The target is a helix-turn-helix domain-containing protein from Streptomyces, and the sequence used may represent a single domain of it. The site considered here comprises two helical segments and the short loop between them, and is rich in charged side chains and leucines.

Target sequence: MRRLPKGEERASLAADFARLYEDEQLSIRAIQARTGYSYTGIRTLLIEARVTFREPARSETTLALADDCARLYRRDLSIRAVAAEVGYGYRYTRDLIVLGGAVLRDGDGRSRTAAVEASR

The binder was a 116-residue nanobody, numbered sequentially along its chain rather than by an antibody scheme.

Starting sequence: QVQLVESGGGLVQPRGSLRLSCAASGFTFNILGMSWYRQAPGKEREMVSTIVFKRGTTNYSDSVKGRFTISRDNAKNTVYLHMNSLKPEDTAVYYCNAFTGRDDPWGQGTQVTVSS

Predicted starting complex, target first:
Amino acid sequence: MRRLPKGEERASLAADFARLYEDEQLSIRAIQARTGYSYTGIRTLLIEARVTFREPARSETTLALADDCARLYRRDLSIRAVAAEVGYGYRYTRDLIVLGGAVLRDGDGRSRTAAVEASR
Amino acid sequence: QVQLVESGGGLVQPRGSLRLSCAASGFTFNILGMSWYRQAPGKEREMVSTIVFKRGTTNYSDSVKGRFTISRDNAKNTVYLHMNSLKPEDTAVYYCNAFTGRDDPWGQGTQVTVSS
Repeated sequence: MRRLPKGEERASLAADFARLYEDEQLSIRAIQARTGYSYTGIRTLLIEARVTFREPARSETTLALADDCARLYRRDLSIRAVAAEVGYGYRYTRDLIVLGGAVLRDGDGRSRTAAVEASR
Repeated sequence: QVQLVESGGGLVQPRGSLRLSCAASGFTFNILGMSWYRQAPGKEREMVSTIVFKRGTTNYSDSVKGRFTISRDNAKNTVYLHMNSLKPEDTAVYYCNAFTGRDDPWGQGTQVTVSS
């Protein structure tokens, strides 16, 4: 995990993160994947750059759980199987899988839209 | 960290059987589960089977369902892949993969060859 710089280098990095967040519309997790800085470090520099956040702050405990959910899902477990393993409901578990960076399989990402289309 | 060693691969006739083993050593208390993957020449690595340690949930790819069984020796940090009704299409290097709270280490692989 990369440490945050100080001084002018810190300000330059914060500006880079702000560009990724605001101009490229990357999530904090996507910035983390691209740059290797911690979620907390990125969020700290985005605060220093005075961005308006589109997403709530995430605890390290929630991020770790999300990573676990995504790992299980990538091993072809269903959302329900992942939910049973981690002890949460279906919708929250699906949200955690996405937060953990997994791409939902066909049929898993359409909770409202897919249900409406299927009922027609 | 966690080291994984696969064994049990070899040459086998069609419709034969093999048992692969994956022994985990080192800092193993963080392992959440283990998977078998395989990679045939010129193909992408694909998931074969997974076992999740907490509840014992197992999963299989469609291509091996009904023929392969994943199991764990709870007293040992060892996972097995029991392979039955083997086909030439099962020829591949089989890799063990663990998923932990930190990373997903891989073994070096064991070759399975089903003669045609």

All structures and outcomes below were computed with a structural model and remain unverified by measurement.

## Step 1: G56D and T57I

The binder with G56D and T57I was predicted to underperform the starting design. These CDR2 replacements exchanged a flexible glycine for an acid and a hydroxyl-bearing side chain for a hydrophobic one. Neither the starting design nor the variant could be placed reliably on the target, so no contacts explained the difference.

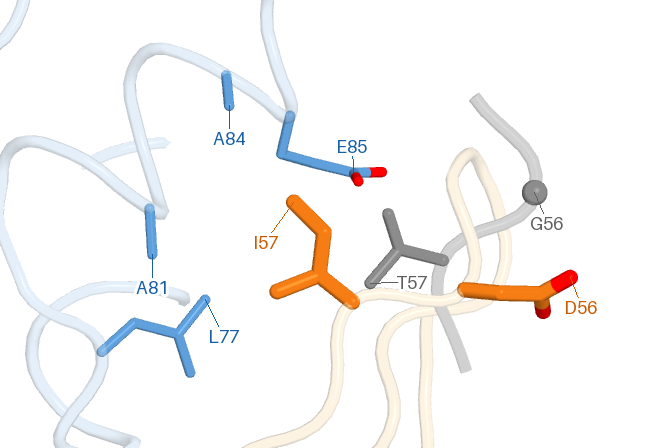
G56D and T57I are shown with target Leu77, Ala81, Ala84 and Glu85, with old side chains in gray, new ones in orange and target residues in blue. Dashes in these pictures mark polar contacts in a single prediction; the text goes by what most predictions agree on, which may be fewer bonds.

## Step 2: T50K and A98S

As a result of T50K and A98S, predicted affinity decreased. The first put a long, positively charged side chain in CDR2, and the second added a hydroxyl at the base of CDR3. The binding mode remained uncertain, and the starting design was kept.

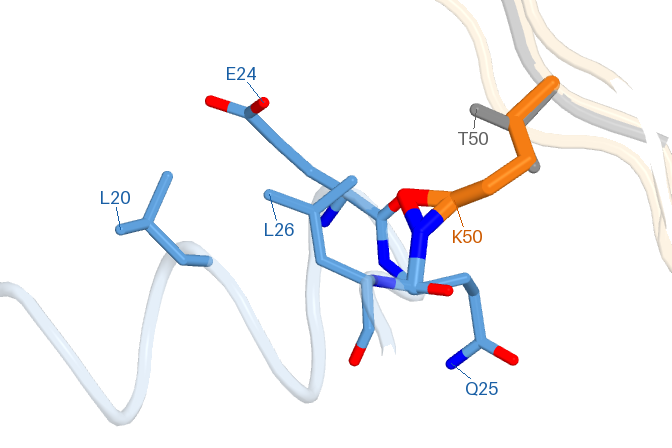
T50K is shown with target Leu20, Glu24, Gln25 and Leu26, with the earlier binder overlaid on the new pose.

## Step 3: G101A and D104T

Under G101A and D104T, the modeled affinity moved downward. CDR3 lost some backbone freedom and a negative charge, but without a dependable pose neither change could be tied to an interaction.

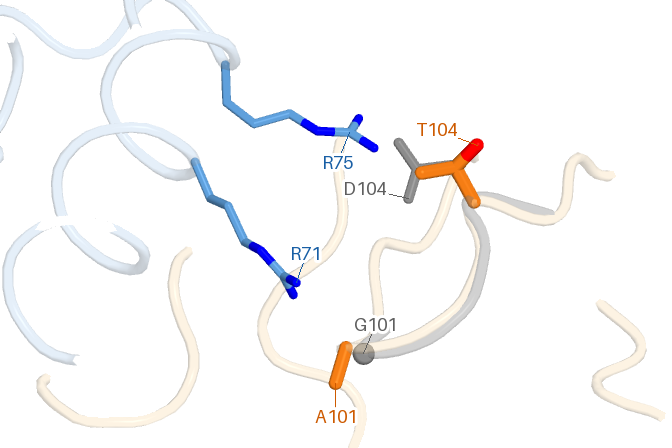
G101A and D104T are shown with target Arg71 and Arg75, with the earlier binder overlaid on the new pose.

## Step 4: F99W and G101S

As far as predicted binding went, F99W and G101S were detrimental. They enlarged an aromatic side chain in CDR3 and made a nearby glycine polar. The model again settled on no interface that could account for the loss.

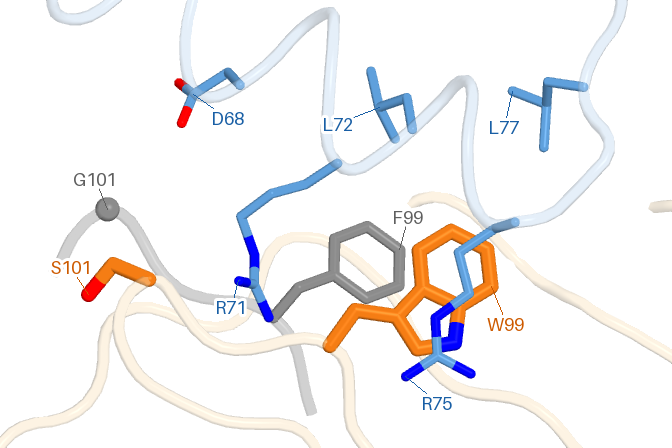
F99W and G101S are shown with target Asp68, Arg71, Leu72, Arg75 and Leu77.

## Step 5: R55N and G56H

Modeling suggested that, upon R55N and G56H, the binder lost affinity for the target. Removing a positive charge from CDR2 while adding a ring beside it left the binder's position unresolved.

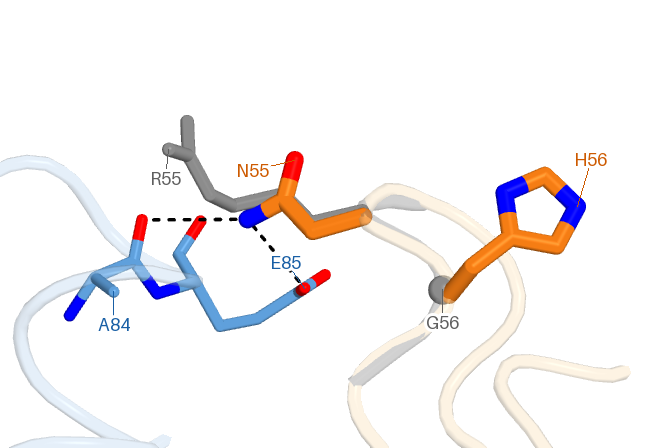
R55N and G56H are shown with target Ala84 and Glu85, with the earlier binder overlaid on the new pose.

## Step 6: L32Y, T57S and R102D

The binder with L32Y, T57S and R102D was expected to bind more weakly than the starting design. It had a new aromatic ring in CDR1, one methyl group fewer in CDR2 and a reversed charge in CDR3. No trustworthy contacts emerged, and the starting design remained the best design so far.

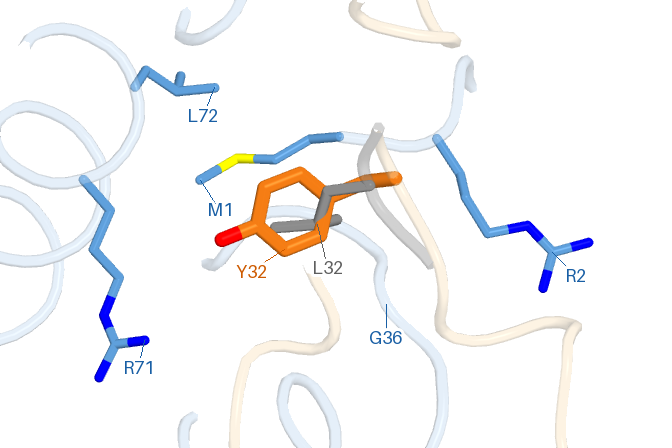
L32Y is shown with target Met1, Arg2, Gly36, Arg71 and Leu72, with the earlier binder overlaid on the new pose.

## Step 7: R55A, F99L and D104E

As a result of R55A, F99L and D104E, predicted affinity increased, and a well-defined pose appeared. In CDR2, Ala55 rested against target Ala84 and formed a backbone hydrogen bond to target Glu85. In CDR3, Leu99 nestled against target Arg71, Leu72 and Arg75, while Glu104 lay along Arg71 and formed salt bridges with both arginines.

Arginine offers a nonpolar stem and a charged tip. Leucine plausibly suited the stems, and glutamate, one methylene longer than aspartate, may have reached the tips more easily. The individual contributions could not be separated, and all three replacements were carried forward.

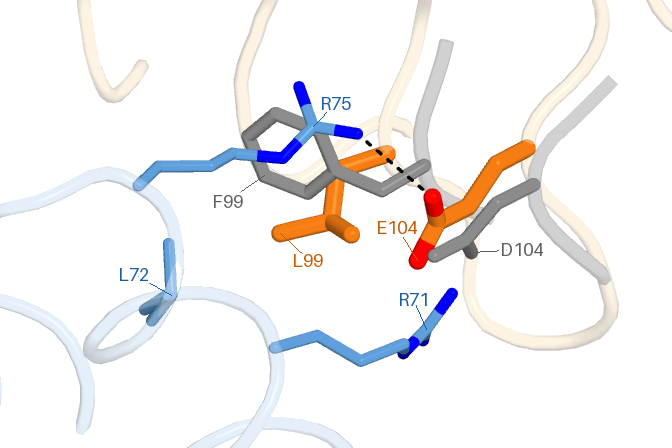
F99L and D104E are shown with target Arg71, Leu72 and Arg75.

## Step 8: A55T, T57V and L99W

Under A55T, T57V and L99W, the computed affinity moved sharply downward, and the pose was no longer reliable. Ala55 and Leu99 had both packed against the target, whereas Thr57 had only grazed target Ala81. Tryptophan may have been too bulky for the space leucine occupied, although the two CDR2 replacements could also have contributed.

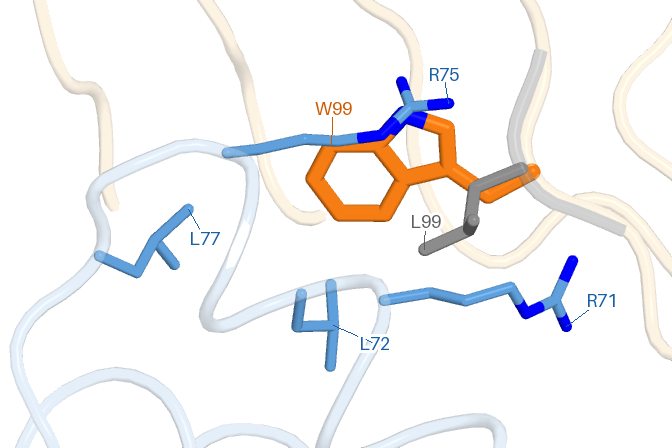
L99W is shown with target Arg71, Leu72, Arg75 and Leu77, with the variant overlaid on the earlier pose.

## Step 9: G33A and V52T

For predicted binding to the target, G33A and V52T were beneficial. In CDR1, Ala33 lightly touched target Leu72, where glycine had made no consistent contact. In CDR2, Thr52 preserved valine's packing against target Leu77 and Glu85 and added a hydrogen bond to Glu85. The backbone of binder Phe53 also gained a hydrogen bond to that glutamate.

Threonine resembles valine in shape but carries a hydroxyl, which probably suited a position between a leucine and an acid. The gain belonged to the pair, and this variant became the best design so far.

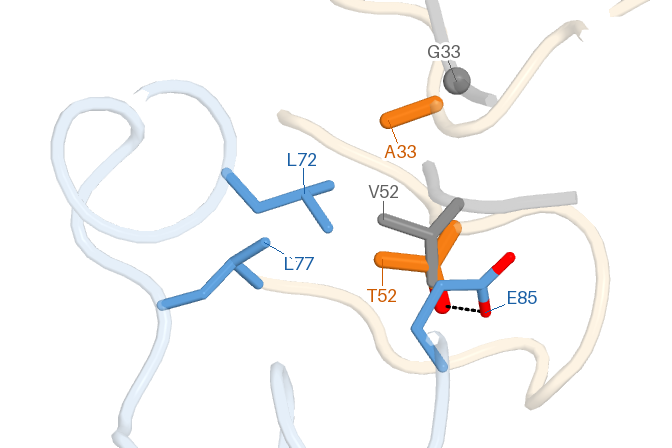
G33A and V52T are shown with target Leu72, Leu77 and Glu85.

## Step 10: T50M and N97F

Modeling suggested that, upon T50M and N97F, the binder lost affinity. Met50 in CDR2 extended threonine's packing on target Arg75 to Leu77, while Phe97 in CDR3 replaced a hydrogen bond to Arg75 with packing. Binder Ser35 and Asn59 lost their hydrogen bonds to that arginine, and Leu99 no longer packed against it.

There were gains too: binder Tyr37 hydrogen-bonded to Arg75, and binder Leu32 and Lys54 packed against target Leu72 and Glu85, respectively. These apparently did not compensate for disturbing the polar network around Arg75, and the pair was dropped.

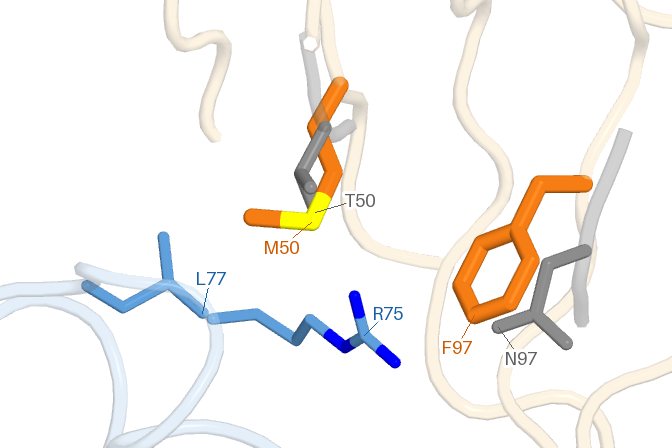
T50M and N97F are shown with target Arg75 and Leu77.

## Step 11: T52F and L99W

The binder with T52F and L99W was predicted to fall far short of the best design so far and could not be positioned with confidence. Phenylalanine removed the hydroxyl available to target Glu85, and tryptophan again displaced the leucine beside target Arg71, Leu72 and Arg75. Either ring may have crowded the interface.

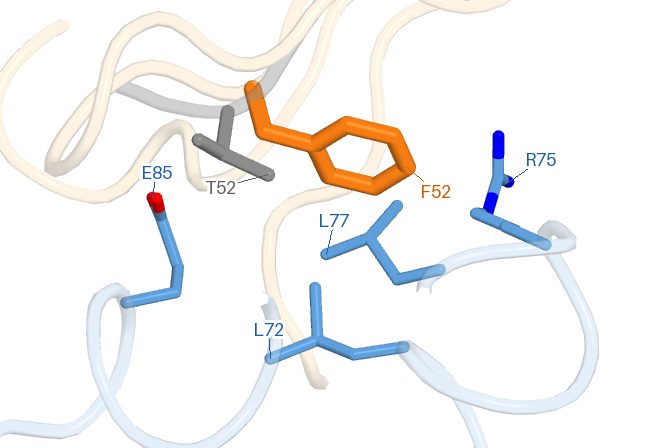
T52F is shown with target Leu72, Arg75, Leu77 and Glu85.

## Step 12: T52N, K54Y and R102E

As a result of T52N, K54Y and R102E, modeled affinity decreased steeply, and the binding mode became uncertain. Thr52 and the backbone of Lys54 had both hydrogen-bonded to target Glu85, while Arg102 had only brushed target Arg71. Asparagine can donate hydrogen bonds but lacks threonine's branched shape, and tyrosine removed a positive charge near the glutamate. Either could have unsettled CDR2, though a role for R102E was not excluded.

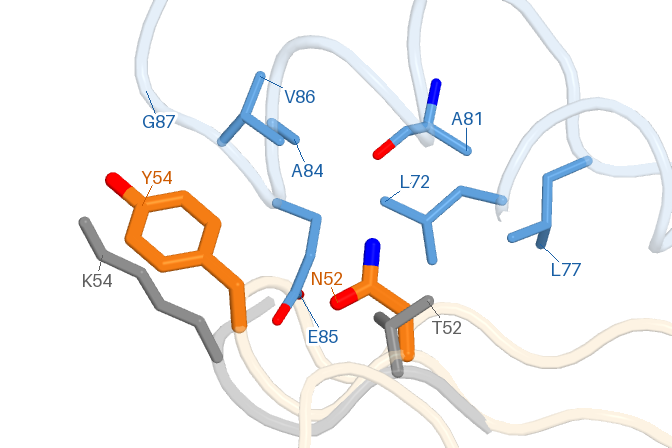
T52N and K54Y are shown with target residues including Leu77, Ala84 and Glu85, with the variant overlaid on the earlier pose.

## Step 13: F53W and G101R

Under F53W and G101R, the predicted affinity moved upward. Trp53 in CDR2 made only marginal contact with target Glu85, losing the backbone hydrogen bond that Phe53 had formed. Arg101 in CDR3, like the glycine before it, merely skimmed target Asp68 and Arg71. Binder Lys54 gained packing against Glu85, while binder Thr50 lost its packing against target Arg75. These contacts did not clearly explain the improvement. Both replacements were carried forward.

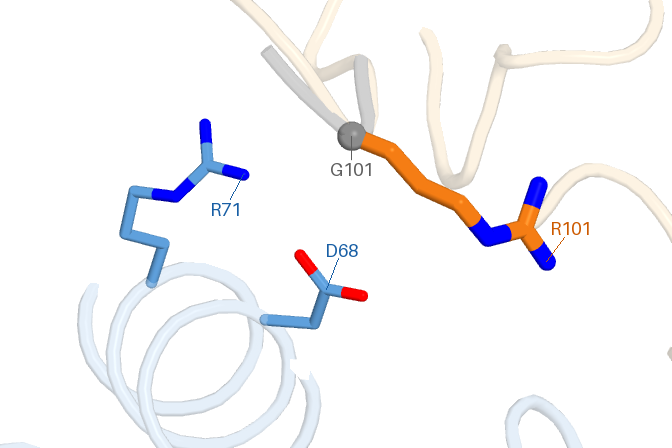
G101R is shown with target Asp68 and Arg71.

## Step 14: R101L and D103S

In terms of computed binding, R101L and D103S were strongly detrimental. Both CDR3 positions had been peripheral, and Ser103 stayed in faint contact with target Arg71. Leu101, however, packed against target Glu24, Leu26 and Arg34 and formed a backbone hydrogen bond to Arg71. Binder Phe27 newly met target Asp16 and Leu20, and binder Phe29 met target Leu13. The binder thus appeared to have shifted toward another surface, where new contacts did not amount to a better interface.

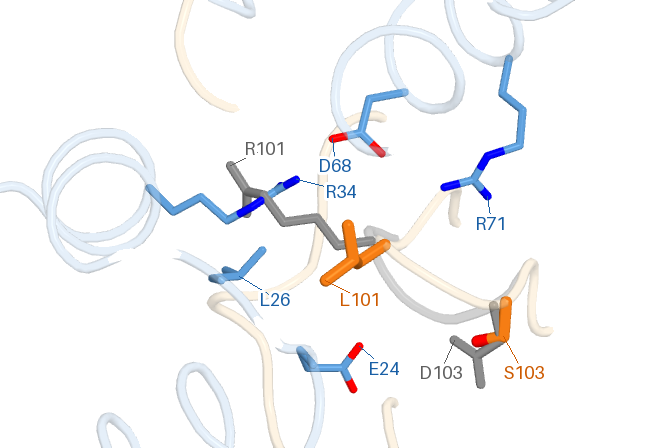
R101L and D103S are shown with target Glu24, Leu26, Arg34, Asp68 and Arg71, with the earlier binder overlaid on the new pose.

## Step 15: K54R, A55R and L99M

Modeling suggested that, upon K54R, A55R and L99M, the binder gave up affinity. Arg54 and Met99 reproduced the contacts of their predecessors, and Arg55 kept those of alanine while adding a hydrogen bond to the backbone of target Ala84. Binder Tyr37 gained a hydrogen bond to target Arg75, and binder Arg101 a salt bridge with target Asp68.

The contacts therefore did not explain the loss, though ordering longer, more flexible side chains may have carried a cost. The variant was dropped, but it showed that arginine at position 55 was compatible with the pose.

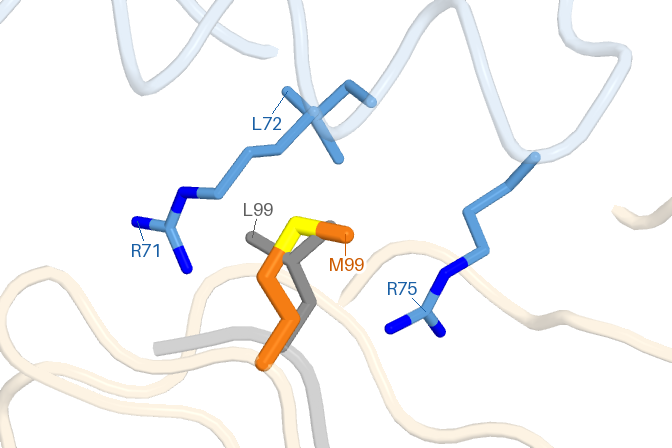
L99M is shown with target Arg71, Leu72 and Arg75.

## Step 16: L32I and A55H

The binder with L32I and A55H was predicted to underperform the best design so far. Ile32 in CDR1 kept leucine's packing against target Asp68 and also reached target Leu72. His55 retained alanine's contacts and, like arginine, hydrogen-bonded to the backbone of target Ala84. Binder Thr50 regained its packing against target Arg75, but binder Lys54 lost its packing against target Glu85. That loss may have mattered, although the contacts gave no clear cause.

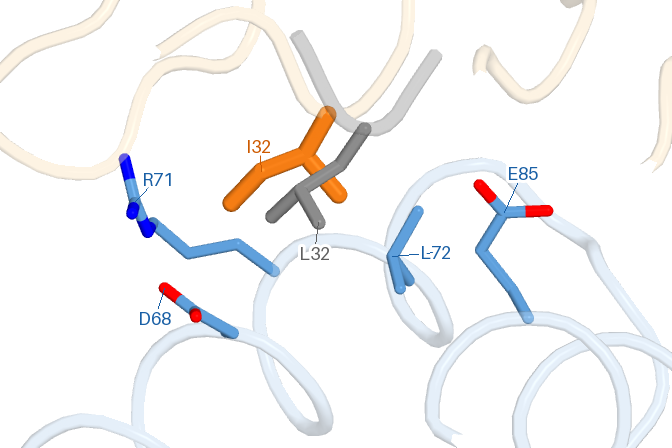
L32I is shown with target Asp68, Arg71, Leu72 and Glu85.

## Step 17: K54L and L99F

As a result of K54L and L99F, expected affinity decreased greatly, and no dependable pose remained. Leucine removed the positive charge beside target Glu85, and phenylalanine restored the original ring in place of the leucine that had packed against target Arg71, Leu72 and Arg75. Every design with an aromatic residue at position 99 lacked a reliable pose, which suggested a poor fit, although no step tested that position alone.

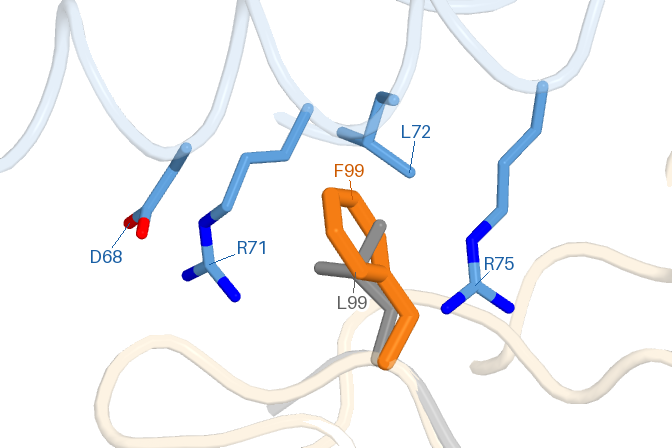
L99F is shown with target Asp68, Arg71, Leu72 and Arg75, with the variant overlaid on the earlier pose.

## Final design and interface requirements

The best design overall came from step 13 and carried G33A, V52T, F53W, R55A, F99L, G101R and D104E. It had a confidently modeled interface and was predicted to bind far better than the starting design.

Final sequence: QVQLVESGGGLVQPRGSLRLSCAASGFTFNILAMSWYRQAPGKEREMVSTITWKAGTTNYSDSVKGRFTISRDNAKNTVYLHMNSLKPEDTAVYYCNALTRRDEPWGQGTQVTVSS

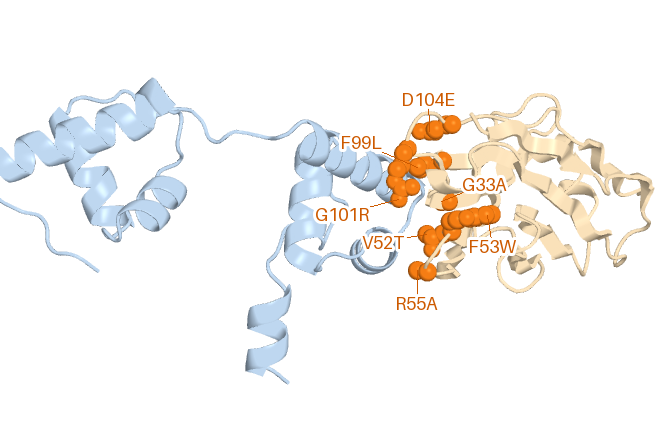
The final complex is shown with the target in pale blue, the binder in pale orange and side chains that differ from the start as orange spheres.

The predictions favored a binder that engaged two patches. At target Arg71, Leu72 and Arg75, they favored leucine at binder position 99 for packing and glutamate at 104 for salt bridges with both arginines. Small polar residues completed this patch: binder Ser35 and Asn97 hydrogen-bonded to Arg75, and Asn59 to the backbone of target Arg75 and Asp76. The backbone of binder Thr100 bonded to Arg71, while binder Leu32 and framework Met47 packed against target Asp68 and Arg75, respectively.

At target Leu77, Ala81, Ala84 and Glu85, the predictions favored compact CDR2 side chains: threonine at 52 for both packing and hydrogen bonding, alanine at 55 against Ala84, and threonine at 57 against Ala81. Lys54 lay along Glu85, which accepted backbone hydrogen bonds from positions 54 and 55.

Although replacements were only tested in combination, the predictions argued against aromatic residues at 52 or 99, large hydrophobic residues at 50 and 97 beside Arg75, and loss of the positive charge at 54. They also gave no support to enlarging position 55 merely to gain a hydrogen bond.